# Mutating a minibinder against a TGS domain-containing protein

The target is a TGS domain-containing protein from the unclassified Parcubacteria group.

Target sequence: MGLVPDSALDVLIKKSYELLGLITFFTTGADETRAWTLKKGMTAPQAGGAIHSDFEKKFIKAEVINWQTLSEAGPPRLGEAGGFSQAKEKGLLRIEGKEYIIQDGDVIVIKHGV

Starting minibinder: QDRRQRFDLYLPSGGRVRVQLVQRPDGTTVVYAESERGRRVIITVRDNDVVARWLRDGDPRPPRLDPSRPPEFNLNDPNIRKIIMLLVLFLPAQ

Backbone model:
């Protein structure tokens, strides 16, 4: 028999994350969307460093949107993951700098130097 | 010797998603999800690496479940939250 995990499971997992001081954020690209675990209180460059070691030092800015806001922007287009292009067209992305603290549920794209 | 579980997930938007979890012996978990509209997502979990993409026509179909075997998946796994959030991102209500 299957389970119905949408309410009880979400509360348990969220409670465990709060006790450990952890948050979840996402990166999205043309083919895939990845979920990452990050210690609460880390900046956007530090999150970039978790993705790739060069991104912290080469950080320029982050494009940011909350995961629920992104899901409400419309279904992703075929061949795109996560719907980020639709959110960008609708002006829903925030531009954040190096002092921004990554929040639980952030979907981000790090813009970095070459 | 994969471990398999199927369940229906009711998204916050009210949509129903049919989910099948396959846990492989190497520790990889593969999640197949299909919305009522027929959109299909595959999520792979290896260690803490959780990645979602659209299921493509050439991708393997999810294996059949044996309903006589009880589920053995750990539902307290922190990756379950990541999986649910990715399903909401790919399979929004409508």
């Amino acid at each position: 028999m299957g389970l119905v995990p949408d309410s009880a499971l979400d509360v348990l997992i969220k409670k465990s994350y709060e006790l450990l001081g952890l948050i979840t954020f996402f990166t999205t690209g043309a083919d895939e969307t990845r979920a990452w675990t990050l210690k609460k209180g880390m900046t956007a460059p530090q999150a970039g460093g978790a993705i790739h070691s060069d991104f912290e030092k080469k950080f320029i800015k982050a494009e940011v949107i909350n995961w629920q806001t992104l899901s409400e922007a419309g279904p992703p287009r075929l061949g795109e993951a996560g719907g980020f292009s639709q959110a960008k067209e609708k002006g829903l992305l925030r531009i954040e700098g190096k002092e921004y603290i990554i929040q639980d549920g952030d979907v981000i794209v790090i813009k970095h130097g070459v | 010797q994969d471990r398999r579980q199927r369940f229906d997930l009711y998204l916050p938007s009210g949509g129903r998603v049919r989910v099948q979890l396959v846990q492989r012996p190497d520790g990889t978990t593969v999640v197949y999800a299909e919305s009522e509209r027929g959109r299909r997502v595959i999520i792979t979990v290896r260690d803490n690496d959780v990645v979602a993409r659209w299921l493509r026509d050439g991708d393997p179909r999810p294996p059949r479940l044996d309903p006589s075997r009880p589920p053995e998946f750990n539902l307290n796994d922190p990756n379950i939250r990541k999986i649910i959030m990715l399903l909401v991102l790919f399979l929004p209500a409508q």

Every structure and binding effect described here is a computational prediction, not a measurement.

## The binder's helix and sheet

Trial 1 is F7I+R39F+A52D+L89D. Binder F7 touches target G2 and L3, R39 and A52 hydrogen-bond to the backbones of target P76 and T33 respectively, and L89 rests against target F26, W67 and L70. The predicted verdict is a severely impaired binder, so the starting design remains the current lead. No reliable pose emerges. Burying aspartate among hydrophobic residues is a plausible cost, though no mutation is tested alone.

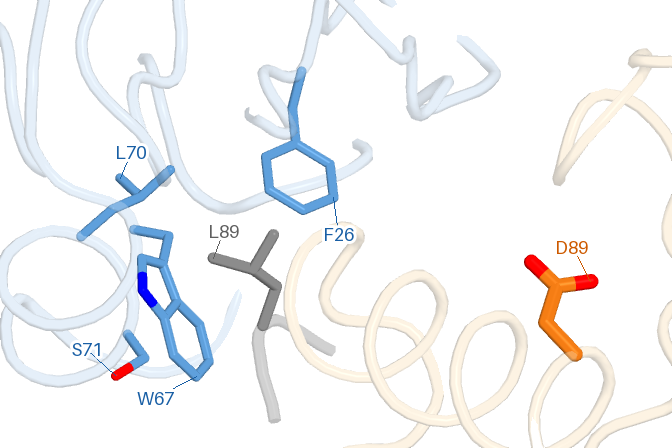
L89D laid onto the earlier pose near target F26, W67 and L70, with the old side chain gray, the new one orange and target residues blue. Dashes in these pictures mark polar contacts in a single prediction; the text goes by what most predictions agree on, which may be fewer bonds.

Trial 2 is K82R, at a helix lysine that touches target A35 and hydrogen-bonds to target T37. The computed effect on affinity is strongly detrimental. The variant cannot be placed with confidence. Arginine keeps the charge, so its broader tip probably fits poorly here.

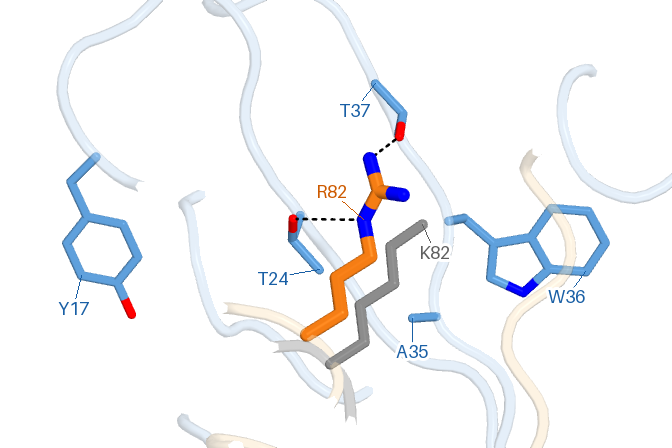
K82R beside target T24, A35 and T37.

Trial 3 considers P78L, in the loop before the helix, where the proline backbone hydrogen-bonds to target Y17. It is predicted to improve binding and becomes the current lead. Leucine keeps that bond and lies against target Y17 and L22, while binder W54 gains contact with target G79. The added hydrophobic contact likely helps.

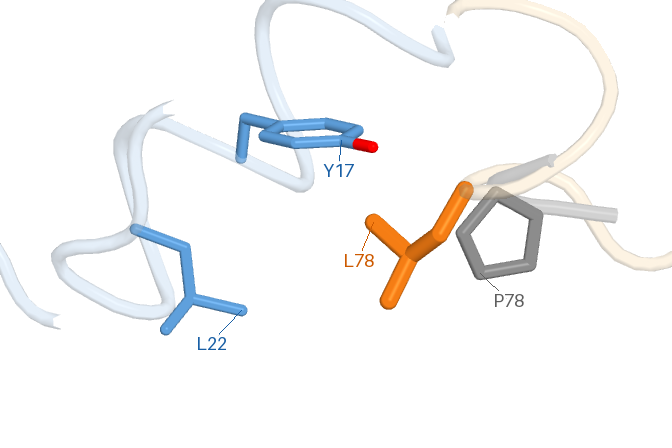
P78L beside target Y17 and L22.

Trial 4 is A52L+R53K+L86M+F90P. Binder A52 pairs its backbone with target T33, R53 touches target E32, L86 meets target F26 and T33, and F90 meets target T33 and A81. Modeling suggests much looser binding than in the current lead, with no dependable pose. Proline may disrupt the helix, but its share of the loss is unknown.

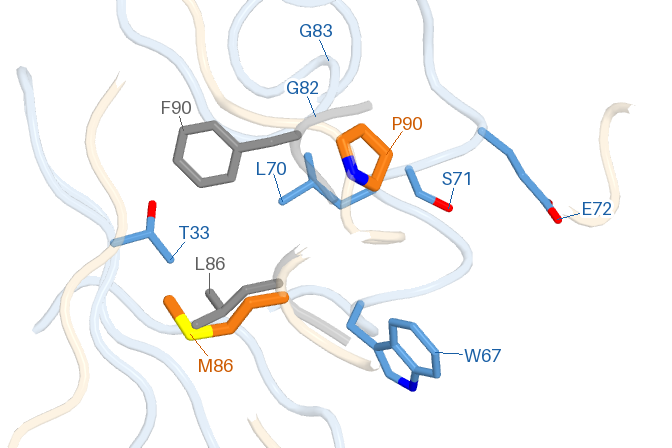
F90P and L86M laid onto the earlier pose near target T33, W67 and G82.

Trial 5 is R39K+D49T+R53K+I80L. Binder R39 hydrogen-bonds to the backbone of target P76, D49 forms a salt bridge with target R34, R53 touches target E32, and I80 touches target I13. Following these mutations, the complex is predicted to be far less stable. K53 and L80 keep their contacts, and L80 adds target L9, but K39 lets go and T49 only grazes target R34. The bridge from binder R56 to target D31 also disappears, so lost polar pairings may explain the decline.

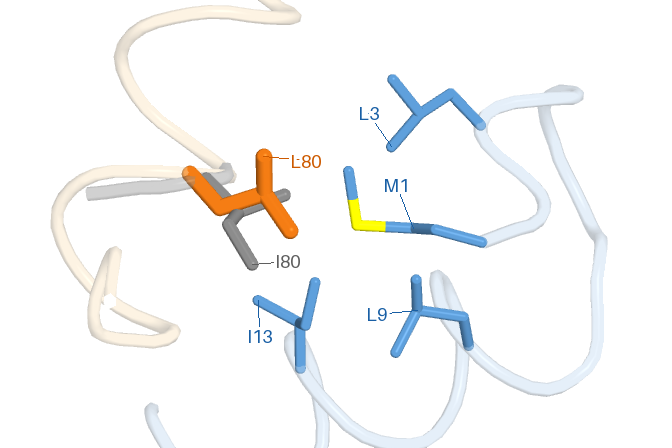
I80L beside target L3, L9 and I13.

## The first strand and the length of the helix

Trial 6 is L9V, at a first-strand leucine touching target L3 and P5. With valine in the binder, predicted affinity roughly holds, and the current lead stays. V9 makes no lasting target contact, which suggests that the leucine's contacts contribute little.

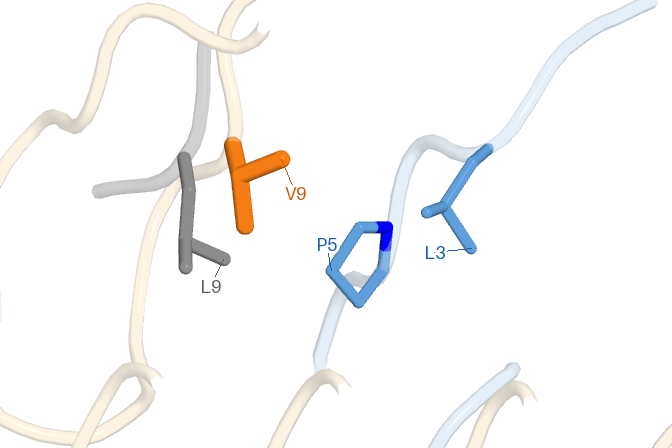
Binder L9V beside target L3 and P5.

Trial 7 is G58A+L78A+R81V+M85G. Binder G58 has no regular partner, L78 touches target Y17 and L22, and M85 lies against target T24, F26 and W67. Binder R81 touches target I13 and Y17, hydrogen-bonds to target T24 and forms a salt bridge with target D104. The computed verdict is a greatly impaired binder, and its placement is uncertain. The smaller side chains probably give up both packing and charge pairing, and glycine may weaken the helix.

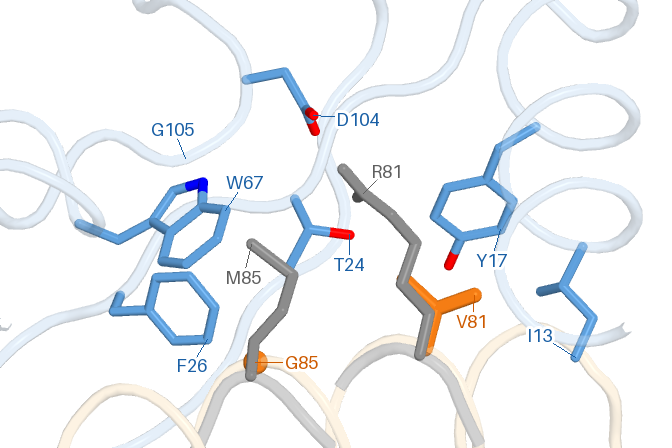
R81V and M85G near target T24, F26, W67 and D104.

Trial 8 is R6E+P92G+A93G+Q94D. Binder P92 touches target P76 and Q94 grazes target P75, while R6 and A93 have no persistent partners. The predicted effect on affinity is beneficial, and all four mutations join P78L in the current lead. G92 brushes target S71, G93 forms a backbone hydrogen bond with it, and E6 and D94 make no stable contact. Binder L89 gains target S71 and A81 but loses target F26 and a backbone bond to target G82. The glycines may let the helix end settle against the target, although no single mutation can be credited.

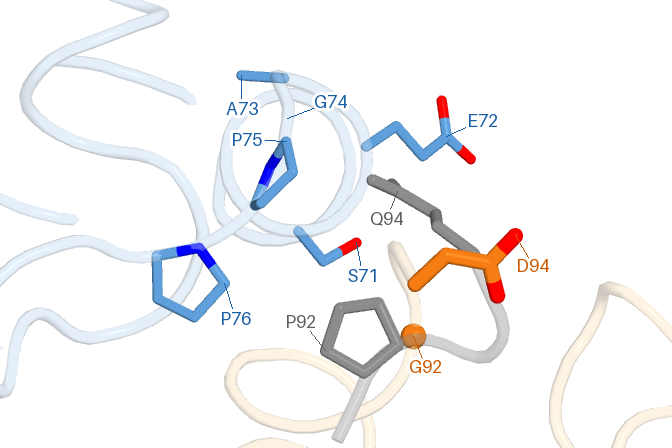
P92G and Q94D near target S71, P75 and P76.

## The helix face and nearby loops

Trial 9 considers K82N, at the lysine that touches target A35 and hydrogen-bonds to target T37. It is expected to worsen binding. Asparagine still touches target A35 but bonds to target T24 instead, and the pose shifts, moving first-strand contacts from target G2 and L3 to target A8. Together with K82R, this suggests that the site needs both the reach and the slim shape of lysine.

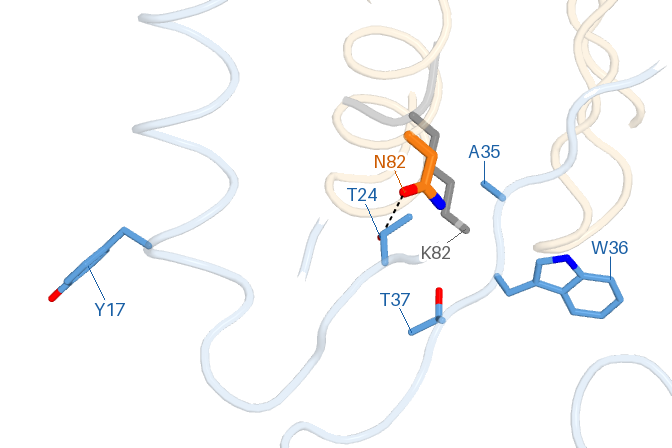
K82N beside target T24, A35 and T37.

Trial 10 is F90L, at a ring resting on target T33 and A81. The modeled complex suggests little change in binding, and the current lead stays. Leucine only skims target T33, A81 and G82. The pose shifts and first-strand contacts with target G2 and L3 are lost, but binder W54 gains target A81 and binder L89 regains target F26. These changes may offset one another.

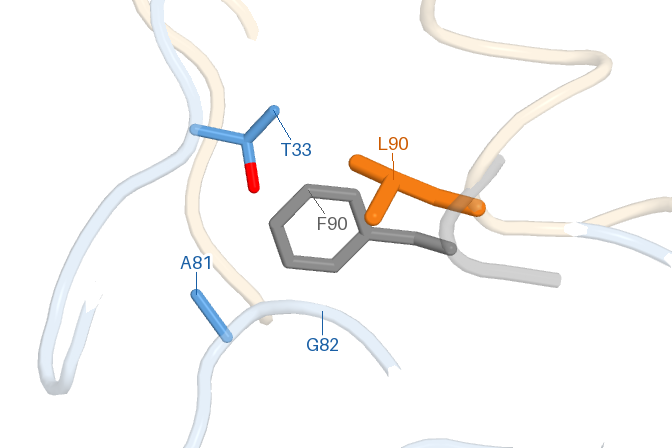
F90L beside target T33, A81 and G82.

Trial 11 is L89I, where leucine touches target W67, L70, S71 and A81. After this mutation, the computed complex is about equally stable, and leucine is retained. Isoleucine contacts target F26 and W67, so this hydrophobic patch appears to accept either shape.

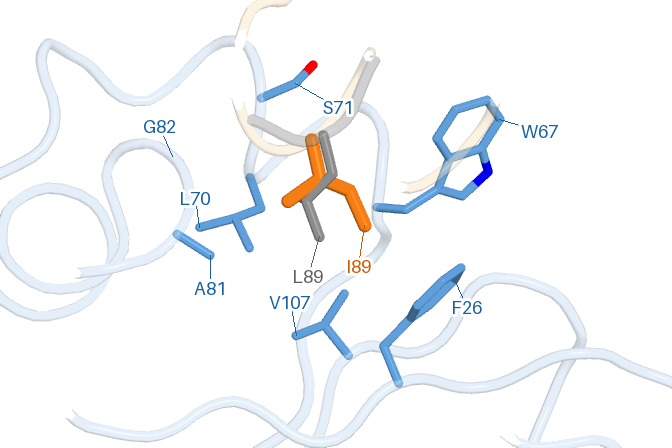
L89I beside target F26, W67, L70 and S71.

Trial 12 is N48L+R81E+L86M+F90Y. Binder N48 grazes target A35, R81 bonds to target T24 and D104, L86 touches target F26 and T33, and F90 touches target T33 and A81. With these mutations in the binder, predicted affinity falls sharply. No trustworthy pose results. Glutamate at 81 could repel target D104, though the other mutations may also contribute.

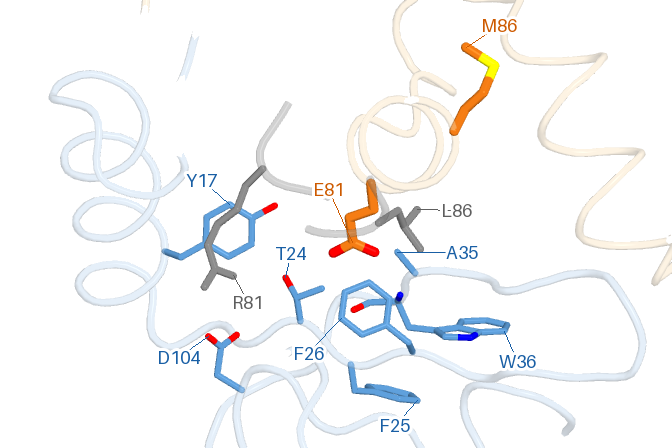
R81E and L86M laid onto the earlier pose near target T24, F26 and D104.

Trial 13 is N76M, at a loop position with no consistent target contact. The predicted verdict is a roughly equivalent binder, and the mutation is not kept. Methionine reaches target L9, but this peripheral contact seems to add little.

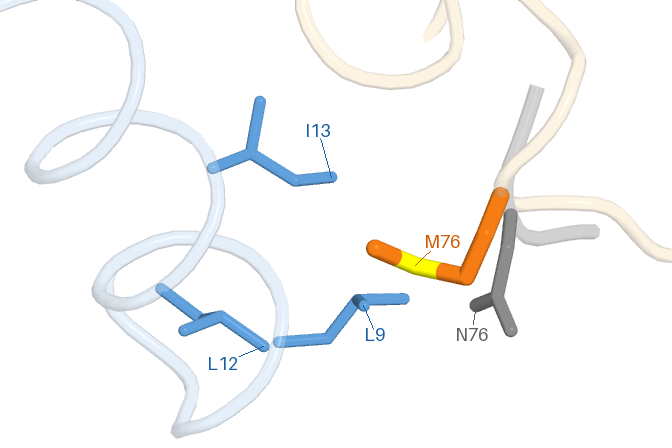
N76M near target L9, L12 and I13.

## The paired strands and the patch around target W67

Trial 14 is D8I+D49W+M85H+L86V. Binder D8 pairs its backbone with target L3, and D49 forms the salt bridge to target R34. Binder M85 and L86 together cover target T24, F26, T33 and W67. The expected effect on affinity is highly detrimental, and the binding geometry is unresolved. Removing a charge pair while placing polar histidine against an aromatic patch could account for this.

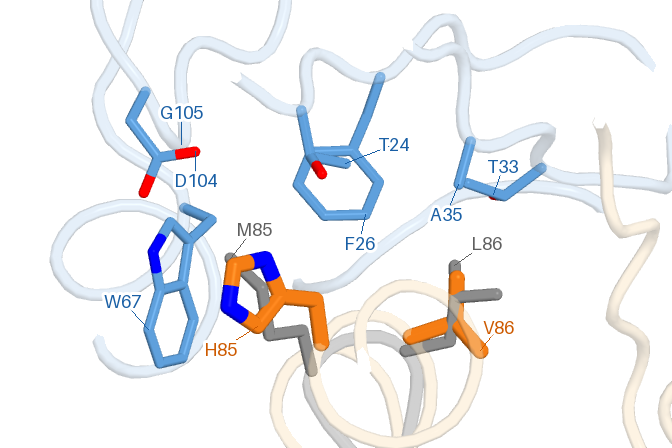
M85H and L86V near target F26, T33 and W67.

Trial 15 considers V50L+A52S+W54Y+M85Y. Binder V50 and A52 pair their backbones with target A35 and T33 respectively. Binder W54 touches target P76 and G79 and hydrogen-bonds to the backbone of target E80, while M85 covers target T24, F26 and W67. The set is predicted to worsen binding greatly. Without a credible pose, contacts cannot explain the loss, though crowding by larger side chains at 50 and 85 is possible.

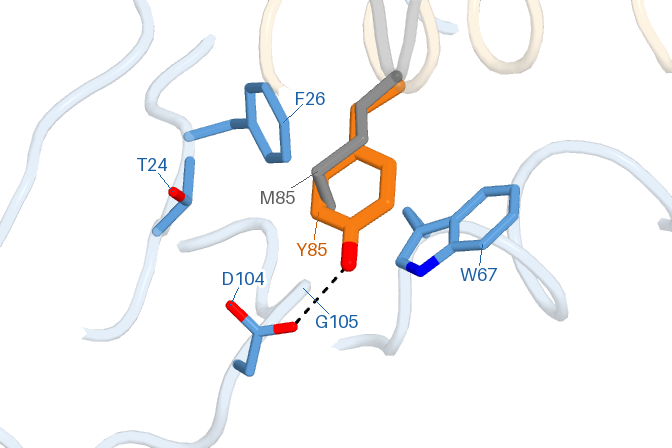
M85Y beside target T24, F26, W67 and D104.

Trial 16 is D8M+Y10V+M85Y+V88T. Binder D8 and Y10 form backbone bonds with target L3, and Y10 also touches target G2 and V4. Binder M85 meets target T24, F26 and W67, and V88 meets target W67. The modeled complex suggests far looser binding than in the current lead. Y85 keeps target F26 and W67 and hydrogen-bonds to target D104, and T88 keeps its contact, but M8 and V10 disengage. Binder L9 replaces P12 against target P5, R81 loses its bond to target T24, and L89 leaves target W67. Lost strand pairing and disturbed helix contacts probably outweigh the new bond.

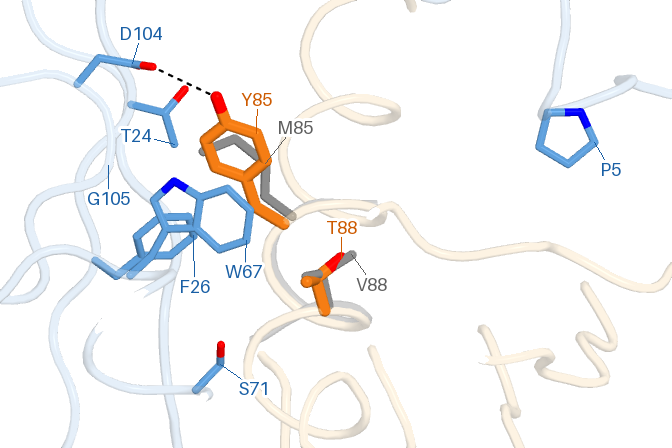
M85Y and V88T near target F26, W67 and D104.

Trial 17 is D8G+V50Q+V51Q+R81H. Binder D8 and V50 pair their backbones with target L3 and A35 respectively, V51 touches target E32 and R34, and R81 bonds to target T24 and D104. Following these mutations, the complex is computed to be much less stable, with no well-defined pose. Histidine, shorter and mostly neutral, is unlikely to preserve the salt bridge, and the strand mutations may add to the damage.

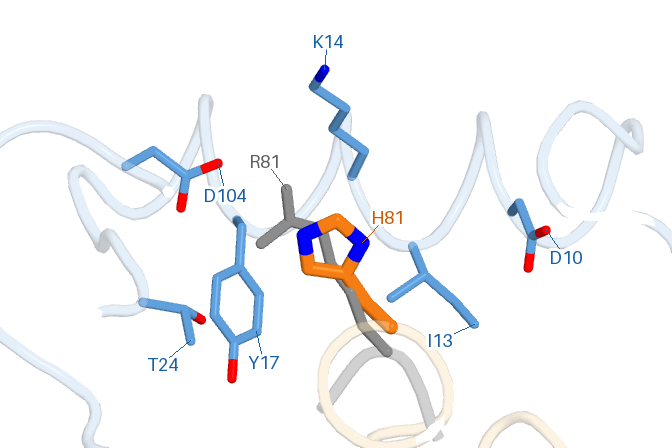
R81H near target I13, Y17, T24 and D104.

Trial 18 is D8L, at the residue whose backbone bonds to target L3. With leucine there, predicted affinity holds, and the current lead stays. The backbone bond survives, and binder K82 gains packing against target T37. Position 8 appears to act through its main chain, so losing the aspartate alone is unlikely to explain trials 14, 16 and 17.

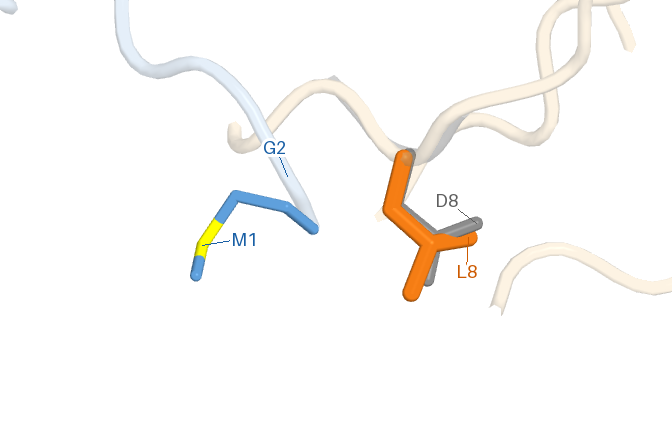
D8L near target M1 and G2.

Trial 19 is V88I, at a helix valine touching target W67. The computed verdict is an essentially equivalent binder, and valine stays. Isoleucine touches the same tryptophan, and its extra carbon apparently finds nothing more to use.

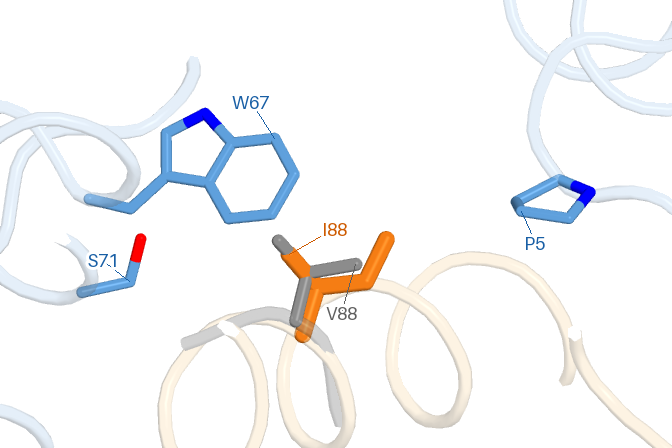
V88I near target P5, W67 and S71.

## The whole interface

The best design is the trial 8 variant, carrying R6E+P78L+P92G+A93G+Q94D. It is predicted to bind far better than the start, and its interface is modeled with confidence.

Final sequence: QDRRQEFDLYLPSGGRVRVQLVQRPDGTTVVYAESERGRRVIITVRDNDVVARWLRDGDPRPPRLDPSRPPEFNLNDLNIRKIIMLLVLFLGGD

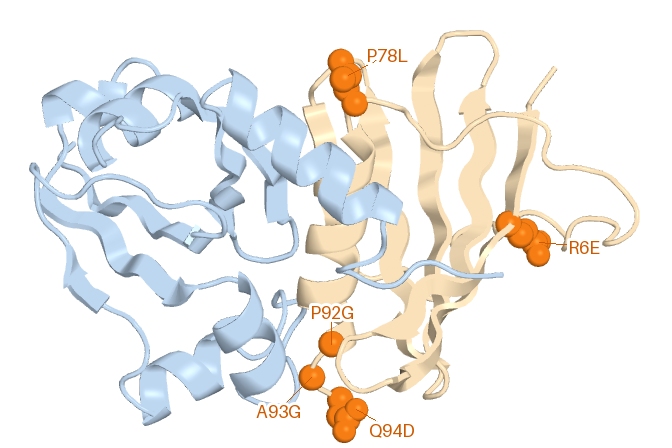
The final complex, with the target pale blue, the binder pale orange and the side chains that differ from the start as orange spheres.

The predictions favor a binder that pairs strands with the target's backbone and lays a helix across its hydrophobic patch. Binder positions 8 and 10 pair with target L3, and positions 50 and 52 with target A35 and T33. Nearby, binder D49 and R56 complement the charges of target R34 and D31, while W54 lies along the target loop from P76 to E80. The separate contributions of these three side chains are untested.

On the helix, the clearest preference is lysine at 82, reaching target T37: asparagine is predicted to be worse, and arginine far worse. Arginine at 81, facing target D104, and methionine at 85 and leucine at 86, both on target F26, also look worth keeping, although they are only ever changed in combination. Positions 88, 89 and 90 each tolerate the hydrophobic alternative tried.

Around the helix, the predictions favor leucine over proline at 78, although only its backbone bond to target Y17 is evident in the final complex. They also favor the set of mutations that includes glycines at 92 and 93, near target S71. They argue against combinations that break salt bridges or strand pairing, put charged or polar groups against target F26 and W67, or introduce proline or glycine at helix positions that carry the hydrophobic packing.